The target is an aminotransferase from an unclassified Hahella, possibly just one domain of it: MKLLEFIDRVKKRPGMYLYGDNPLNSLEMMIYGYEVALKNHAIEGDLCNFRAEFNNYLFKALGWSTSRGWSNAIVANTASTEEATEIFFDLVGRFVLLKYGIKSSIYDG

The starting minibinder has 83 residues: DDEEEEEEEEEEEEEREEERAEILRVMRKYARRRLAAAAAGGGGARGAAVMRDLRRYLRRLRRQLAKVNRARARRRYRRLLRQ

This is the structural model for those sequences.
């Protein structure tokens, strides 16, 4: 899955991808742009609903409002940008593990 | 049949509660690590502010974790009463 490979790359080299005042939001927008491209070109076999599903995961697991996106939800519920970034990667790992354990029902719906 | 569906729903809720508790424990671990680093780093006004923010955040996490653990205990107790 190309999206997860990209996220792993960001985790390994955050300084190349994450800088500025709201780096996690920049990442959210990059991933969303990728999702839109997948949908516009009817490309299958990758995570085309990541934003919606990850938002839902944060809301169901933690009760966090995601009306302004998952990046702002994480930042609002952590003490600093550094903690938000660390928690994001851990949460993505947990979300992906859950998704592989619950085959396709989220994607079919 | 209704008992099987009810048991499945309870197991799913229990799994969500366990996930929430585990996530909160991870968040606490990272915050404790940063607090220790801030305390070792000496300080100044910026360091003091960082530590204050982390302590406030840790208190919030403690309350959230306690709430989840109480919910888990109540579920276990209800399950015992049905046996």
């Amino acid at each position: 899955m190309k999206l997860l490979e990209f996220i792993d790359r960001v985790k390994k080299r955050p300084g190349m991808y994450l800088y500025g005042d709201n780096p996690l939001n920049s990442l959210e927008m990059m991933i969303y742009g990728y999702e839109v491209a997948l949908k516009n070109h009817a490309i299958e076999g990758d995570l085309c609903n990541f934003r919606a599903e990850f938002n839902n995961y944060l809301f169901k697991a933690l009760g966090w409002s995601t009306s302004r996106g998952w990046s702002n939800a994480i930042v609002a519920n952590t003490a600093s940008t550094e903690e938000a970034t660390e928690i994001f990667f851990d949460l993505v790992g947990r979300f992906v593990l859950l998704k592989y354990g619950i085959k396709s029902s989220i994607y079919d719906g | 049949d209704d008992e099987e569906e009810e048991e499945e729903e309870e197991e799913e809720e229990e799994e969500r509660e366990e996930e929430r508790a585990e996530i909160l424990r991870v968040m606490r671990k990272y915050a404790r690590r940063r607090l220790a680093a801030a305390a070792a780093g000496g300080g100044g006004a910026r360091g003091a502010a960082v530590m204050r923010d982390l302590r406030r955040y840790l208190r919030r996490l403690r309350r959230q974790l306690a709430k989840v653990n109480r919910a888990r205990a109540r579920r276990r107790y209800r399950r015992l009463l049905r046996q």

The binder's first helix lies across target helices bearing nonpolar Leu62, Ile87 and Leu91, acidic Glu82, Glu83, Glu86 and Asp90, and basic Arg94. Its second helix meets a target loop at Thr78 and Ala79. All structures and binding effects here are computed, not measured. Each variant changes binder residues in the template, the best design so far.

Leu54, in the second helix, grazes target Ala79 and Glu83. Is Leu54Phe a gain, a loss or a wash? A large predicted loss. Phenylalanine rests against Ala79, while binder Arg34 loses contact with Glu83. A bulky ring may suit this acidic edge poorly.

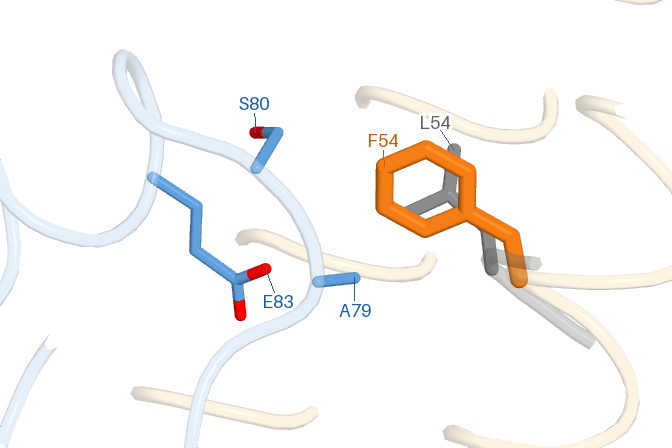
Leu54Phe near target Ala79, Ser80 and Glu83, with the old side chain gray, the new one orange and target residues blue. Only one of the repeated predictions is pictured each time, with dashes for its possible hydrogen bonds; the text goes by what most predictions agree on, which may be fewer bonds.

Tyr30, in the first helix, lies against target Glu86 and Ile87. Does Tyr30His make a better binder? Yes, by prediction, and it becomes the template. Histidine keeps the Ile87 contact and hydrogen-bonds to Glu86 and Asp90, though binder Ile23 loses touch with target Arg94. The smaller ring's nitrogens probably suit the neighboring acids.

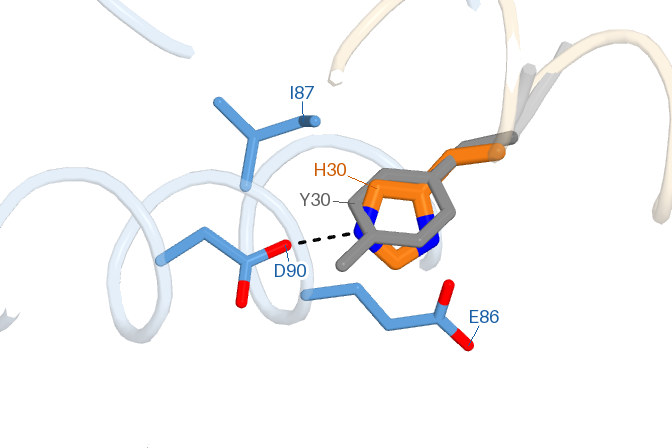
Tyr30His with target Glu86, Ile87 and Asp90.

Glu22 leans on target Arg94, while Ala31 and Arg60 brush target Glu83 and Asn77, respectively. How does Glu22Val/Ala31Trp/Arg60Lys affect recognition? Predicted recognition suffers badly, and no reliable binding arrangement emerges. Tryptophan may crowd the interface, but any of the changes could be responsible.

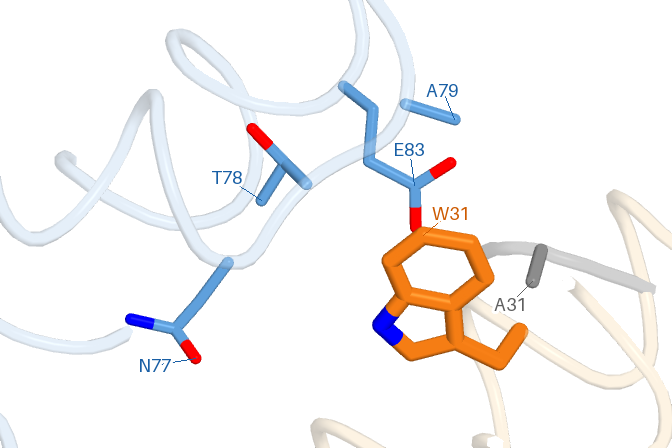
Ala31Trp with target Asn77, Thr78, Ala79 and Glu83.

Would Glu22Gln/Gly41Ala/Asp53Ile strengthen, weaken or preserve binding? Of the old residues, only Glu22 regularly meets the target, at Arg94. Binding strengthens, by this estimate, and all three changes enter the template. Gln22 keeps that contact, Ala41 stays clear and Ile53 skims target Ala79. The contacts explain little, though alanine might steady the first helix.

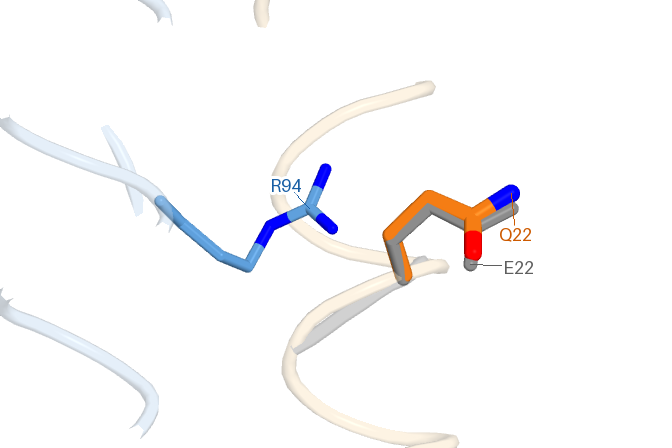
Glu22Gln beside target Arg94.

Ile23 nestles against target Leu62 and Leu91, Ala31 grazes Glu83, and Arg34 forms salt bridges with Glu82 and Glu83. Is Ile23Leu/Ala31Val/Arg34Lys harmful or helpful? Very harmful in the model, which cannot place the binder with confidence. Even conservative changes alter shape and reach, which may matter here, although their effects cannot be separated.

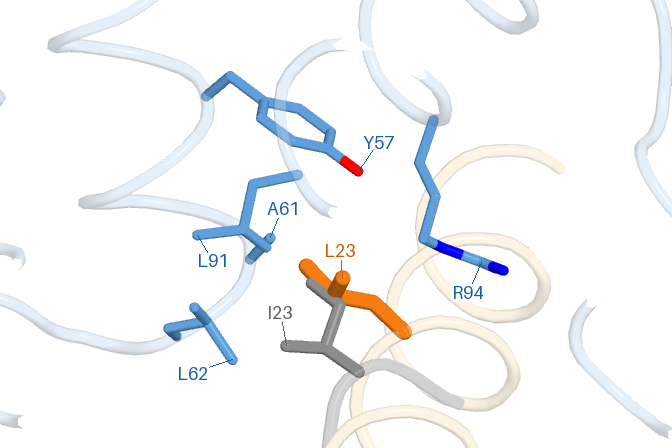
Ile23Leu with target Tyr57, Ala61, Leu62, Leu91 and Arg94.

Gln22 touches target Arg94, binder Tyr57 covers target Thr78, Ala79 and Glu83, and Arg60 hydrogen-bonds to the backbone of target Asn77. Which binds more strongly, Gln22Met/Tyr57Trp/Arg60Phe or the template? The template is predicted to be far stronger. Met22 and Trp57 retain the old contacts, and Trp57 bonds to the Asn77 backbone, but Phe60 disengages and the binder shifts. Losing arginine's hydrogen bond or fitting in a larger ring may be the cost.

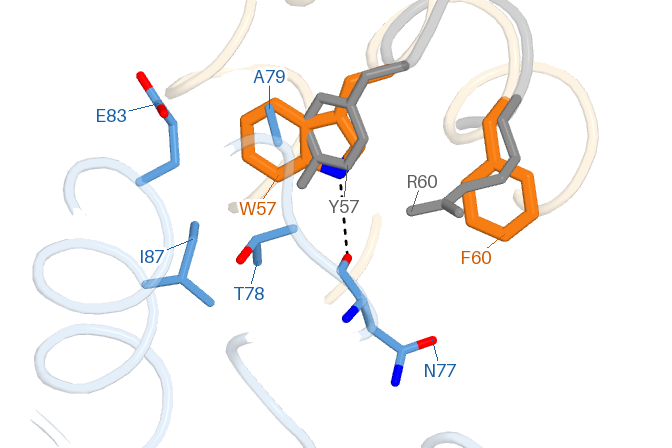
Tyr57Trp/Arg60Phe with target Asn77, Thr78, Ala79, Glu83 and Ile87.

Glu19 hydrogen-bonds to target Tyr57, touches Leu98 and forms a salt bridge with Arg94. Gln22 also meets Arg94, while Lys29 has no regular partner. Is Glu19Ile/Gln22Ala/Lys29Gln a gain, a loss or a wash? A heavy computed loss, leaving the binder's position uncertain. Isoleucine cannot make glutamate's polar bonds, a plausible cause that this variant does not isolate.

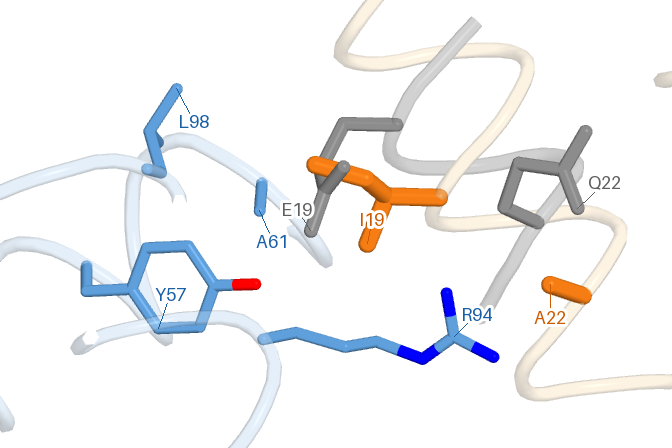
Glu19Ile/Gln22Ala with target Tyr57, Ala61, Arg94 and Leu98.

Does Glu19Ala alone, at the position linking target Tyr57, Arg94 and Leu98, make a better binder? No, a much worse one by prediction, with no dependable placement. This isolates Glu19, whose carboxylate probably anchors the helix by accepting a hydrogen bond from tyrosine and pairing with arginine.

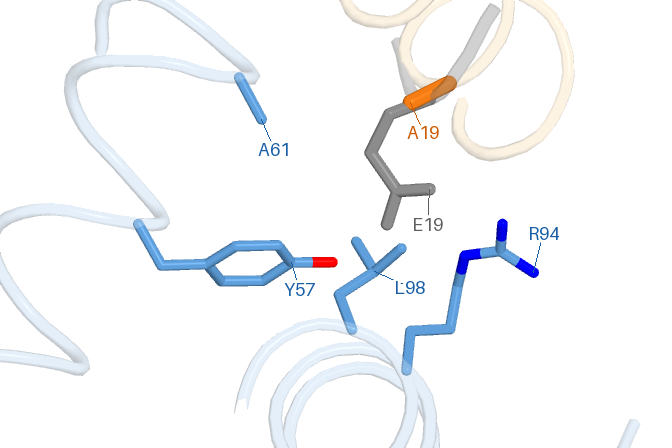
Glu19Ala, overlaid on the template's pose, with target Tyr57, Ala61, Arg94 and Leu98.

Arg16 brushes target Lys60, Arg25 has no lasting partner, and Leu54 grazes target Ala79. What does Arg16Asn/Arg25Leu/Leu54Gln do to recognition? Modelled recognition improves, and this becomes the template. Asn16 settles against Lys60, Gln54 hydrogen-bonds to target Glu83, and Leu25 stays clear. Binder Glu12 gains a salt bridge with Lys60, Glu19 reaches target Ala61 and Ile23 reaches target Tyr57, while Arg34 loses its salt bridge with Glu83. Less positive charge near the lysine and an amide beside the acid could both contribute.

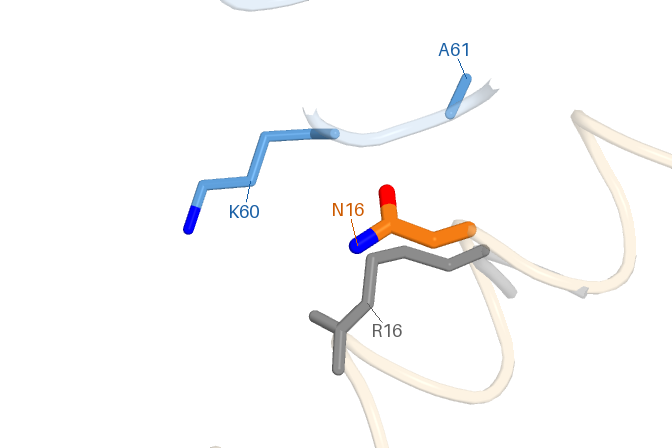
Arg16Asn with target Lys60 and Ala61.

Ala31 only skims target Glu83. Would Ala31Gly strengthen, weaken or preserve binding? It weakens binding sharply, by this estimate, and no trustworthy complex emerges. So light a contact hardly explains that. Glycine may loosen the helix, whereas the larger residues tried here may have crowded it.

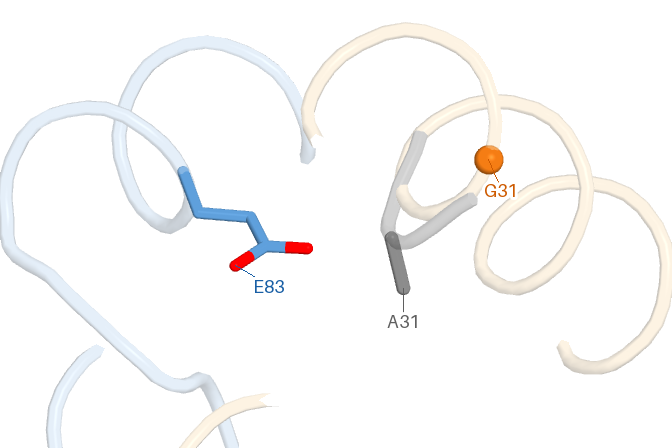
Ala31Gly, overlaid on the template's pose, beside target Glu83.

Val26 rests against target Asp90, while Gly43 in the binder's loop and Gly47 in its second helix have no regular partners. Is Val26Met/Gly43Pro/Gly47Ser harmful or helpful? Neither; it is predicted to be roughly neutral, so the template stays. The longer methionine also reaches target Ile87 and Leu91, and the other two remain uninvolved. More contact need not bring a better result.

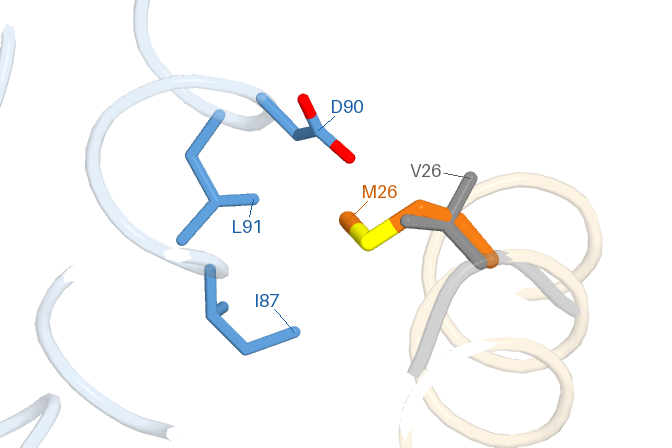
Val26Met with target Ile87, Asp90 and Leu91.

Binder Tyr57 covers target Thr78, Ala79 and Glu83, while Lys29 and Gly43 make no lasting contact. How does Lys29Arg/Gly43Pro/Tyr57Ser rank against the template? The template has the stronger predicted binding. Ser57 merely grazes Ala79, and Arg29 and Pro43 stay clear. Binder His30 gains packing against target Glu86, but Arg60 loses its bond to target Asn77, and Ile23 parts from target Tyr57. Removing the ring is the likeliest cause, though it is not tested alone.

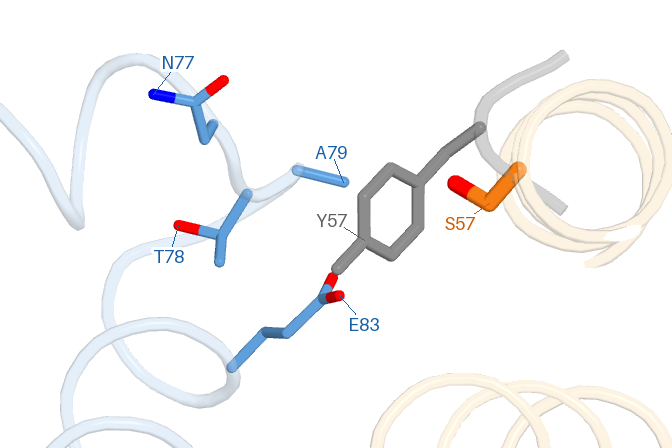
Tyr57Ser with target Asn77, Thr78, Ala79 and Glu83.

Is Glu6Gln/Val26Met/Asn69Arg a gain, a loss or a wash? Of the old residues, only Val26 engages the target, at Asp90. It is a wash in the model, and the template stays. Met26 again adds target Ile87 and Leu91, while the others find no partner. Position 26 seems to accept either nonpolar side chain.

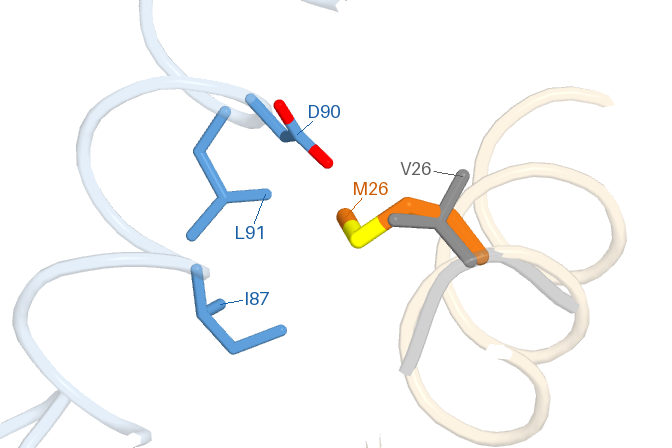
Val26Met beside target Ile87, Asp90 and Leu91.

Glu12 pairs with target Lys60, Arg20 hydrogen-bonds to the backbone of target Ala61, and Met27 lies against target Trp64 and Ile87. Does Glu12Gln/Arg20Tyr/Met27Gln make a better binder? No, it is predicted to be far worse, with its placement unresolved. Losing a charge, replacing a backbone partner and putting an amide on a nonpolar patch could each hurt.

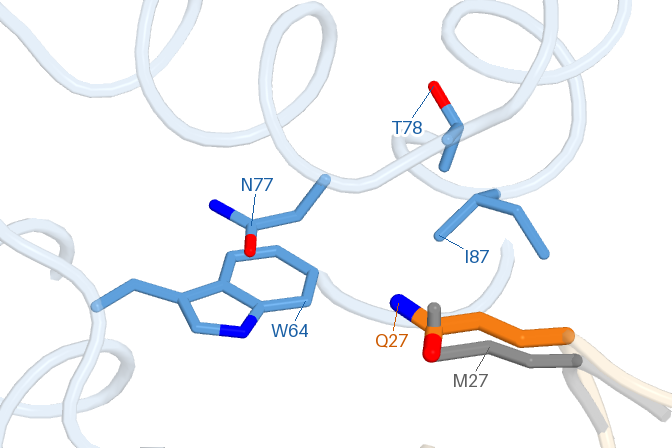
Met27Gln, overlaid on the template's pose, with target Trp64, Asn77, Thr78 and Ile87.

Glu12 pairs with target Lys60, Glu19 bonds to target Tyr57 and Arg94, and Gln54 bonds to target Glu83. How does Glu12Lys/Glu19Leu/Gln54Gly affect recognition? Computed recognition suffers greatly, and no convincing arrangement appears. Given the Glu19Ala result, losing that carboxylate may suffice, though Lys12 could also repel Lys60 and Gly54 has no side chain to bond with.

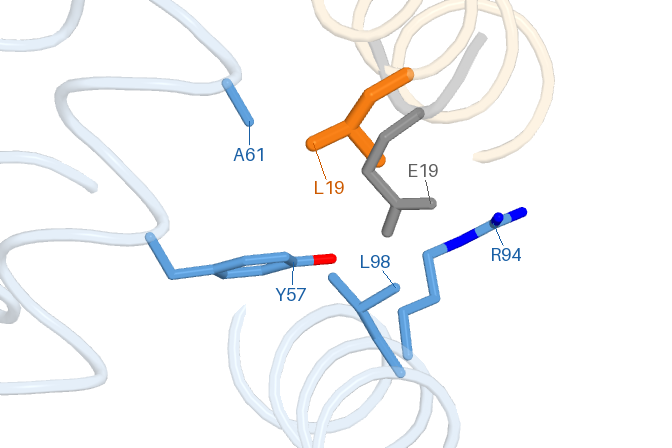
Glu19Leu with target Tyr57, Ala61, Arg94 and Leu98.

Arg33 and Arg34 form salt bridges with target Glu86, Arg34 also touches Glu82 and Glu83, and Gln54 bonds to Glu83. Would Arg33Lys/Arg34Glu/Gln54Arg strengthen, weaken or preserve binding? It weakens binding greatly, by this estimate, and the binder cannot be reliably positioned. Glu34 would face like charges, a likely penalty, though the other changes may contribute.

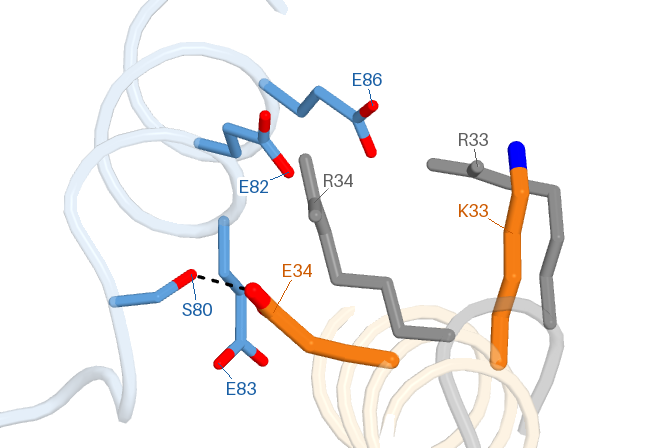
Arg33Lys/Arg34Glu with target Ser80, Glu82, Glu83 and Glu86.

The best design carries Arg16Asn/Glu22Gln/Arg25Leu/Tyr30His/Gly41Ala/Asp53Ile/Leu54Gln. It has a confidently modelled interface and is predicted to bind far better than the start: DDEEEEEEEEEEEEENEEERAQILLVMRKHARRRLAAAAAAGGGARGAAVMRIQRRYLRRLRRQLAKVNRARARRRYRRLLRQ

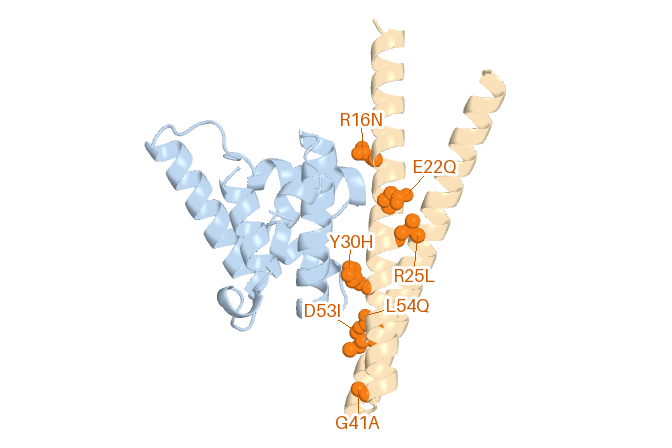
The final complex, with the target pale blue, the binder pale orange and changed side chains as orange spheres.

The predictions favor a nonpolar center flanked by matched polar groups. Single changes give the clearest guidance: glutamate at binder position 19 for target Tyr57 and Arg94, histidine at 30 for target Glu86 and Asp90, and alanine at 31.

Combined changes suggest keeping Ile23 and Met27 on the target's Leu62, Trp64, Ile87 and Leu91 patch, with valine or methionine at 26. They also favor Glu12 and neutral Asn16 near target Lys60, Arg33 and Arg34 by the acidic cluster, and Gln54 at target Glu83. Binder Tyr57 suits the target loop, while Arg20 and Arg60 supply hydrogen bonds to the target's backbone.

The predictions argue against removing the carboxylate at 19, placing glycine at 31 or putting phenylalanine at 54. Less certainly, they discourage enlarging residue 31, shrinking residue 57, making residue 27 polar and reversing the charges at 12 or 34.